# Reading an antibody interface on a bacterial histidine kinase

The target was a bacterial histidine kinase, or possibly a single domain of one. Its binding site was built mostly from helices and loops, with charged and nonpolar side chains lying close together.

Target sequence: MRITDVINHKGSAVVTARPDDDVAHLVGLLTDNNIGAVVVAGAHGDVAGIVGERDVVRALARFGAEVLGMPISAIMTPEVHTCGMDDDLADIAATMTELRIRHIPVLVDGHLAAIVSIGDLVKNRIDQLQSEQEHLVNYLHG

Starting antibody Fv: VH: QVQLVQSGAEVKKPGASVKVSCKAFGYTFIYYPIHWVRQAPGQGLEWVGWINAYDGATNYAQKFQGRVTMTRDTSISTAYMELSRLRSDDTAVYYCARADGPEWALDIWGQGTMVTVSS VL: DIQMTQSPSSVSASVGDRVTIACRASESISDFLNWYQQRPGKAPQLLIYAADDLQSGVPSRFSGSGSGTDFTLTINSLQPEDFATYYCQQDKSFRSTFGGGTKLEIK

Backbone model:
Amino acid sequence: MRITDVINHKGSAVVTARPDDDVAHLVGLLTDNNIGAVVVAGAHGDVAGIVGERDVVRALARFGAEVLGMPISAIMTPEVHTCGMDDDLADIAATMTELRIRHIPVLVDGHLAAIVSIGDLVKNRIDQLQSEQEHLVNYLHG
Amino acid sequence: QVQLVQSGAEVKKPGASVKVSCKAFGYTFIYYPIHWVRQAPGQGLEWVGWINAYDGATNYAQKFQGRVTMTRDTSISTAYMELSRLRSDDTAVYYCARADGPEWALDIWGQGTMVTVSS
Amino acid sequence: DIQMTQSPSSVSASVGDRVTIACRASESISDFLNWYQQRPGKAPQLLIYAADDLQSGVPSRFSGSGSGTDFTLTINSLQPEDFATYYCQQDKSFRSTFGGGTKLEIK
Repeated sequence: MRITDVINHKGSAVVTARPDDDVAHLVGLLTDNNIGAVVVAGAHGDVAGIVGERDVVRALARFGAEVLGMPISAIMTPEVHTCGMDDDLADIAATMTELRIRHIPVLVDGHLAAIVSIGDLVKNRIDQLQSEQEHLVNYLHG
Repeated sequence: QVQLVQSGAEVKKPGASVKVSCKAFGYTFIYYPIHWVRQAPGQGLEWVGWINAYDGATNYAQKFQGRVTMTRDTSISTAYMELSRLRSDDTAVYYCARADGPEWALDIWGQGTMVTVSS
Repeated sequence: DIQMTQSPSSVSASVGDRVTIACRASESISDFLNWYQQRPGKAPQLLIYAADDLQSGVPSRFSGSGSGTDFTLTINSLQPEDFATYYCQQDKSFRSTFGGGTKLEIK
């Protein structure tokens, strides 16, 4: 299975923010789009970093309400690992586990095309196993 | 390789100012905050302040408020710390260090700059 | 500002020993605590962040524990290169502070 299989199932819409947007804006993006992380895009369309709900919660615990006015660049994870559409899903999941990465941007020809979470990969595998179980049960009863 | 390279040792008289530079190599400078930490001879580490390399925002330890100014030049990936109205007890090694993303731990340190204040 | 108290200020130990260093915050800092090692004449190096997370490249004989106000750095099976000064640091607030340090000396 490849990253493209997860994207085809999940969709490819990607929510982005800029490094100088404030954390309050980020909270709105996470909530309004019902997502756990946002890719931070630099001035030239590059991937500057990634920032998620865990980063916001930890920043609030650290700095209190002042964090809402801080720039996203202050709490994001910069210089993140990326992957491609043709990458093997198991290899990417292993890399994410080894490096403790919860989200990975997907690039096509150097441009951001999608974002996948470790949860997206787990859901894809669970759905596959459930389909295999249903086929096996049907075969045994038929 | 990722590293921070600081300017050379300085000898100053009381009442003068010193400006220490910290040049970043091997990473995208504007995406990581820079902290300044000093160590007087035979003493422990003392946090001076930090600067957000992206927007230039700063925060200083209370004892340095009014005497320290931190700046950066993003075009040459360099952070600066200037300490004014120097006293003999400002004699110390001054370190710059990079903060690691959301954990803010100081994962890369410069080699240190000895500042000696003596009459 | 949040004050950090380290104990002991120095400890003597032999190669192979297990050593524990304590750090206490004047108020709760959750897990926003880092540990650094400083060898003589060198810049500090990050060992542990977020109270118990080992920095990349740091040997597994180092471990951290604690939350709130009380924190511990443990070094199992001391090696000759571990004789150094160790510092804790809170980074809960913008105005970070360091503990006073613990010098680990060879017995």

All structures and binding effects here were computed, not measured, and may be mistaken.

HC and LC mark the antibody's heavy and light chains, and residues without either label belong to the target. Numbering runs sequentially along each chain rather than by an antibody scheme. The site included helical residues Arg58, Ala61, Arg62, Phe63 and Glu66, the stretch from Met70 to Glu79, and Pro19, Asp20 and Ala48. Each variant was compared with the parent sequence, meaning the best design up to that point.

## CDR-H1 and the light-chain loops

The bottom line on HC Y32R with HC E103I was that predicted binding stayed about the same. HC Tyr32 had rested against Pro78 and Glu79 and hydrogen-bonded to the latter; arginine kept the Pro78 contact and formed a salt bridge with Glu79. Isoleucine gave up the salt bridges from HC Glu103 to Arg54 and Arg58, along with a backbone hydrogen bond to Arg62. Packing on Ser73 and Met70 was lost elsewhere. The new charge pair may have offset these losses, or neither change mattered much. Neither was kept.

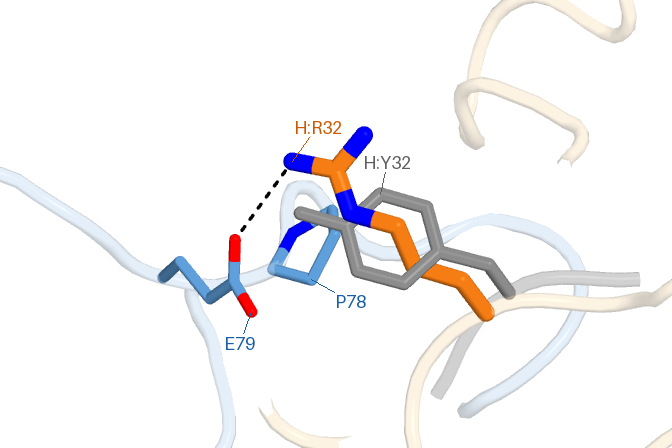
HC Y32R beside Pro78 and Glu79, with the old side chain in gray, the new one in orange and target residues in blue. Throughout, dashed lines are the polar contacts of just the one model drawn; some don't hold up in repeat predictions, and the text doesn't count them.

When introduced together, HC Y31S and LC L54Y were predicted to impair binding severely. HC Tyr31 had lain against Ala48 and Met76 and hydrogen-bonded to Asp46, whereas LC Leu54 only grazed Arg100. The variant could not be placed reliably on the target, so its contacts were unknown. Losing the HC tyrosine ring seemed the likelier cause, although the pairing left that unproven. Both changes were dropped.

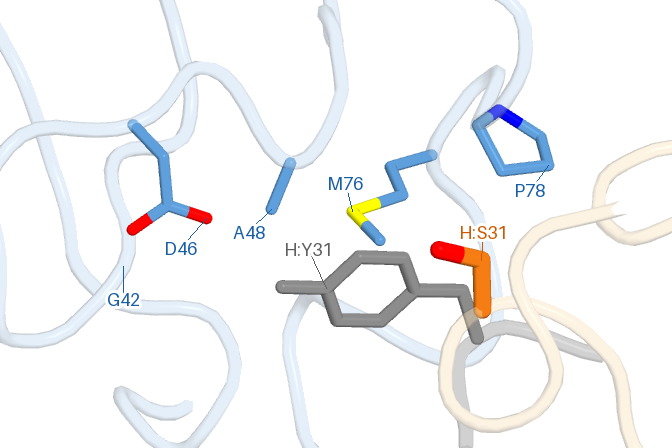
HC Y31S with target Gly42, Asp46, Ala48, Met76 and Pro78.

Against the target, the LC K92D variant was predicted to perform far worse than the parent sequence, and it was discarded. LC Lys92 had packed against Arg62 despite their like charges, presumably through its long hydrocarbon stem. Aspartate might look like a natural partner for arginine, but it lacks that stem and would add charge beside LC Asp91. With no dependable model of the complex, these explanations remained guesses.

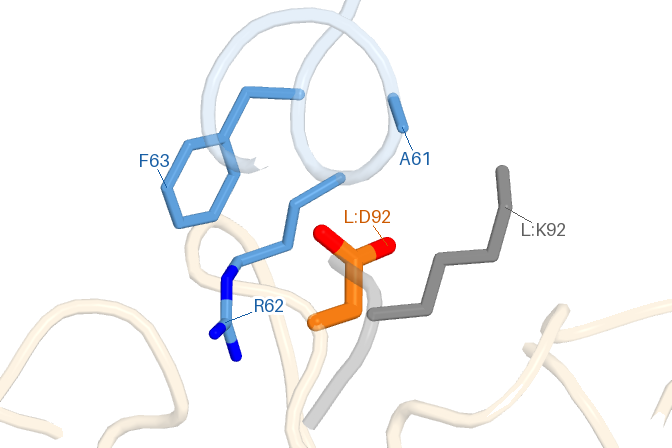
LC K92D laid onto the parent's pose, with target Ala61, Arg62 and Phe63.

LC L54D left the antibody an about equally good binder in the predictions. The faint touch of leucine on Arg100 disappeared, as did the salt bridge from HC Glu103 to Arg54. This suggested that neither interaction contributed much and that this LC position was peripheral. The parent sequence stood.

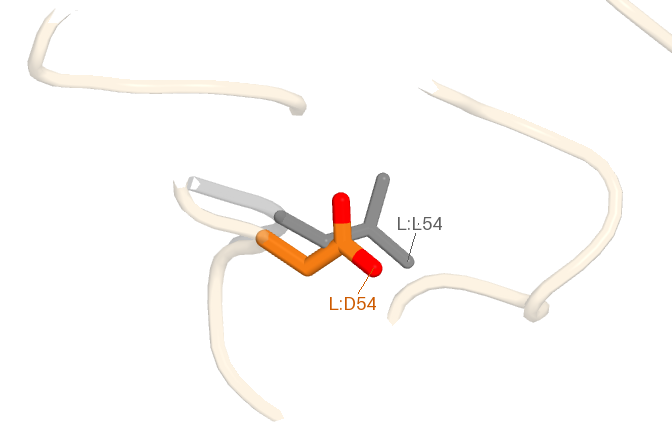
LC L54D, with no target residue near enough to be drawn.

## CDR-H2 and the target around Ala74

Variant HC N52F gave a predicted affinity gain. Asparagine had only brushed Pro71, Ser73 and Ala74, while phenylalanine settled against them. A broad nonpolar ring probably covered this patch of small side chains better than a short amide could. Nearby, HC Tyr31 gained contact with Pro19 but lost its hydrogen bond to Asp46, and HC Tyr54 came away from Ser73. This variant became the parent sequence.

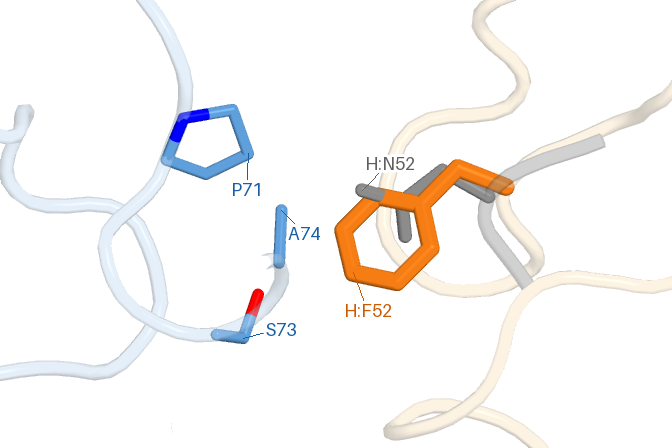
HC N52F with target Pro71, Ser73 and Ala74.

## The light chain along the Arg62 helix

For LC F32W, the bottom line was much poorer predicted binding. LC Phe32 had fitted against Arg58, Ala61 and Arg62, where arginine stems and an alanine methyl could cradle a ring. Tryptophan may have been too bulky for that space, though no trustworthy bound structure emerged to show it. Phenylalanine was retained.

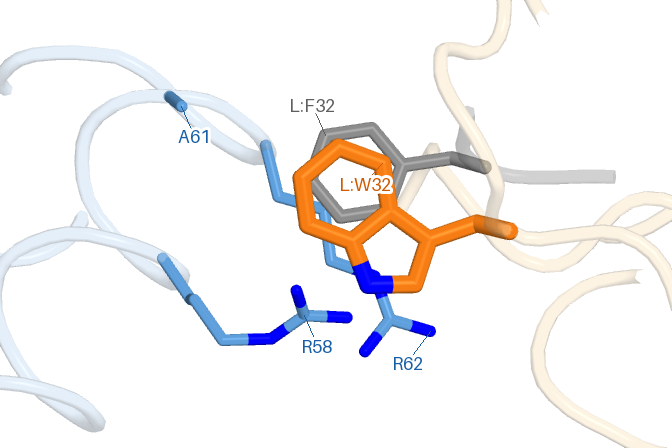
LC F32W with target Arg58, Ala61 and Arg62.

When introduced into this binder, LC F94V impaired modelled binding. Phenylalanine had spanned Phe63, Glu66 and Met70, but valine reached only Phe63. Nonpolar character alone was apparently insufficient without the ring's reach, and the change was set aside.

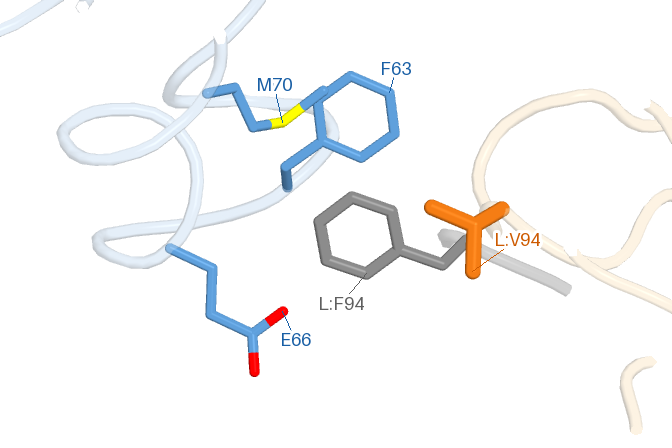
LC F94V with target Phe63, Glu66 and Met70.

The LC S93G variant was computed to perform better than the parent sequence. Serine had made only glancing contact with Arg62 and Phe63, whereas glycine formed a hydrogen bond between its own backbone and that of Arg62. Glycine's conformational freedom plausibly let the loop adopt the necessary geometry. HC Pro102 lost its backbone hydrogen bond to Arg62 in exchange. The change was carried forward.

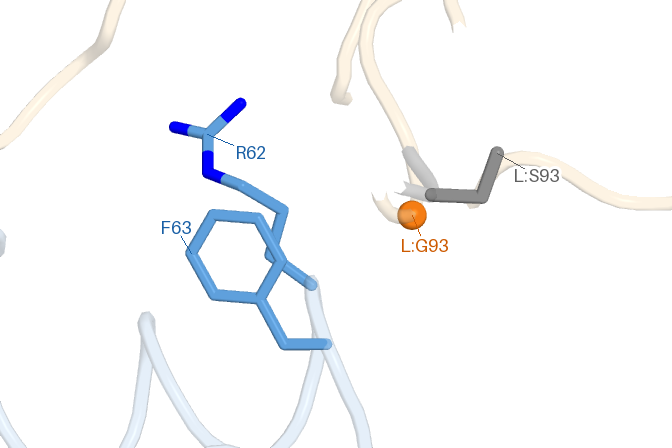
LC S93G with target Arg62 and Phe63.

## The heavy-chain loops and their light-chain neighbours

HC F52I with HC W104A left the antibody a weaker predicted binder. Isoleucine held on to Pro71 but not Ser73 or Ala74, although HC Tyr54 regained Ser73. HC Trp104 had packed against Phe63 and hydrogen-bonded to the Ala74 backbone; alanine merely skimmed Arg62. Either missing aromatic side chain could have explained the decline, and neither change was kept.

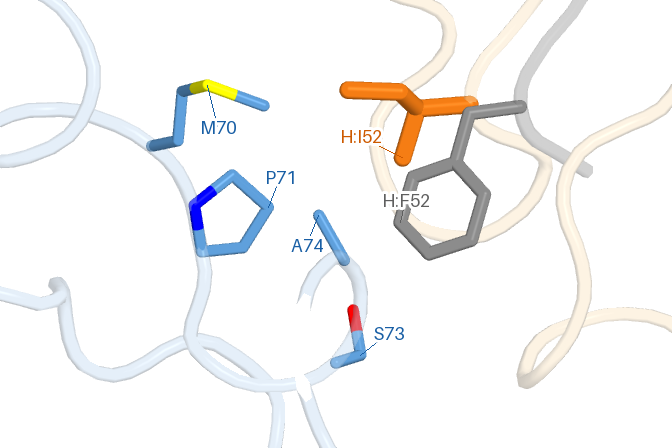
HC F52I with target Met70, Pro71, Ser73 and Ala74.

Variant HC P102A came out near parity in predicted affinity. Proline's packing against Thr77 gave way to a backbone-to-backbone hydrogen bond with Met76, perhaps because alanine has the amide hydrogen that proline lacks. HC Trp104 gained contact with Arg62, while HC Tyr31 lost contact with Pro78. The trade appeared even, and proline stayed.

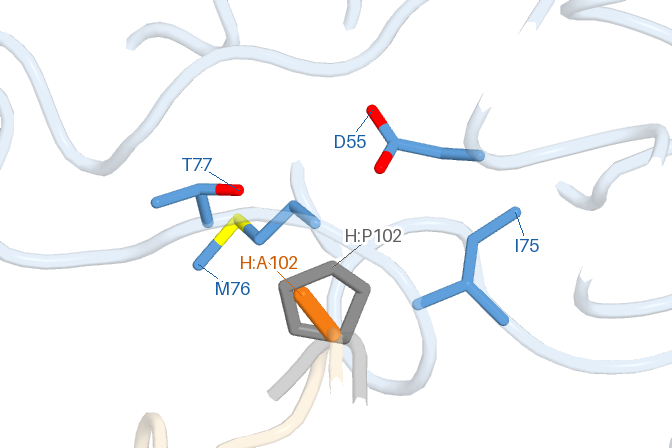
HC P102A with target Asp55, Ile75, Met76 and Thr77.

The verdict on HC P33F with HC D55N was improved predicted binding. HC Pro33 had made no lasting contact, but phenylalanine reached Ala74. HC residue 55 stayed at the fringe of Pro71 as either aspartate or asparagine. Elsewhere, HC Asp100 gained packing on Pro78, and HC Pro102 met Met76 and recovered its hydrogen bond to Arg62. The salt bridge from HC Glu103 to Arg58 and the hydrogen bond from HC Trp104 to Ala74 were lost. The added ring offered the more visible explanation, but removing a charge could also have helped. Both changes entered the parent sequence.

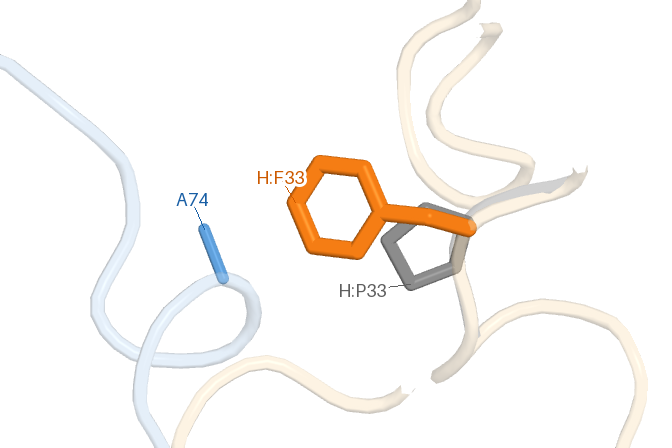
HC P33F with target Ala74.

Introducing HC Y54W had little effect on expected binding. Tyrosine and tryptophan both lay against Pro19 and Asp20, so the larger ring apparently found nothing more to cover. Tyrosine was kept.

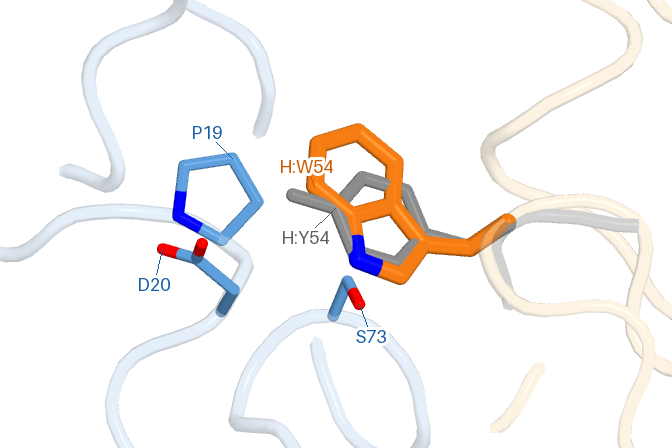
HC Y54W with target Pro19, Asp20 and Ser73.

Against the target, the variant combining HC P102A and LC D91L was predicted to perform on par with the parent sequence. Alanine again bonded to the Met76 backbone and this time kept Thr77, but gave up proline's packing on Ile75 and Met76 and its hydrogen bond to Arg62. Leucine lost the salt bridge from LC Asp91 to Arg62 while preserving the backbone hydrogen bond. HC Glu103 exchanged its Arg62 hydrogen bond for a salt bridge with Arg54. The LC charge pair therefore seemed dispensable, at least in this combination. Neither change was adopted.

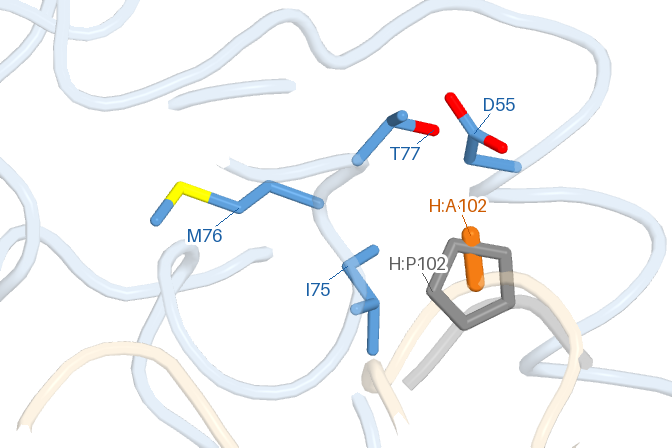
HC P102A from the paired variant, with target Asp55, Ile75, Met76 and Thr77.

HC F52I with LC D31P left the antibody with weaker computed binding. Isoleucine scarcely reached Ala74, where phenylalanine had covered both Ser73 and Ala74. Proline removed the salt bridge from LC Asp31 to Arg58 and supplied no stable contact in its place. Both variants containing HC F52I had thus declined, which implicated that change without isolating it. The pair was rejected.

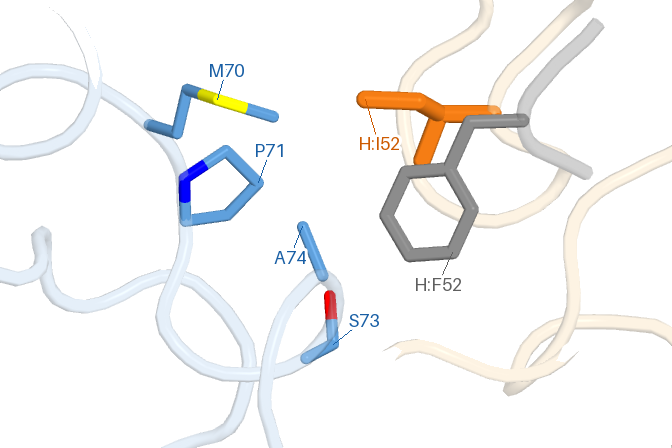
HC F52I shown with target Met70, Pro71, Ser73 and Ala74.

## The whole interface

The best design carried HC P33F, HC N52F, HC D55N and LC S93G. It was predicted to bind far better than the starting antibody, and its interface was modelled with confidence.

Final sequence: VH: QVQLVQSGAEVKKPGASVKVSCKAFGYTFIYYFIHWVRQAPGQGLEWVGWIFAYNGATNYAQKFQGRVTMTRDTSISTAYMELSRLRSDDTAVYYCARADGPEWALDIWGQGTMVTVSS VL: DIQMTQSPSSVSASVGDRVTIACRASESISDFLNWYQQRPGKAPQLLIYAADDLQSGVPSRFSGSGSGTDFTLTINSLQPEDFATYYCQQDKGFRSTFGGGTKLEIK

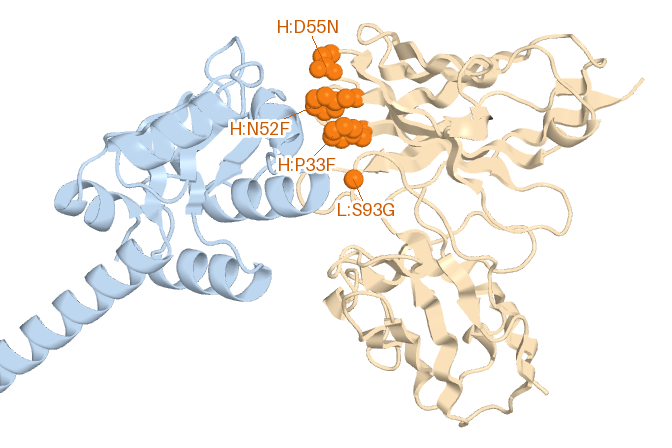
The final complex, with the target in pale blue, the binder in pale orange and side chains that differ from the start as orange spheres.

The predictions favored aromatic side chains sized to each patch. HC Phe33 and HC Phe52 covered the surface around Ala74, LC Phe32 sat against the Arg62 helix, and LC Phe94 reached across Phe63, Glu66 and Met70. HC Tyr31 and HC Trp104 also looked worth preserving, although each was replaced only alongside another change. Either tyrosine or tryptophan served at HC position 54.

Around Arg62, the predictions favored packing and backbone hydrogen bonds over added negative charge, with lysine at LC position 92 and glycine at LC position 93. The best design also retained polar links from HC Thr28 and HC Tyr32 to Glu79, and from LC Asp31 to Arg58. The models argued against shrinking the interface rings, enlarging LC Phe32 to tryptophan, or putting aspartate at LC position 92 simply because an arginine lay nearby.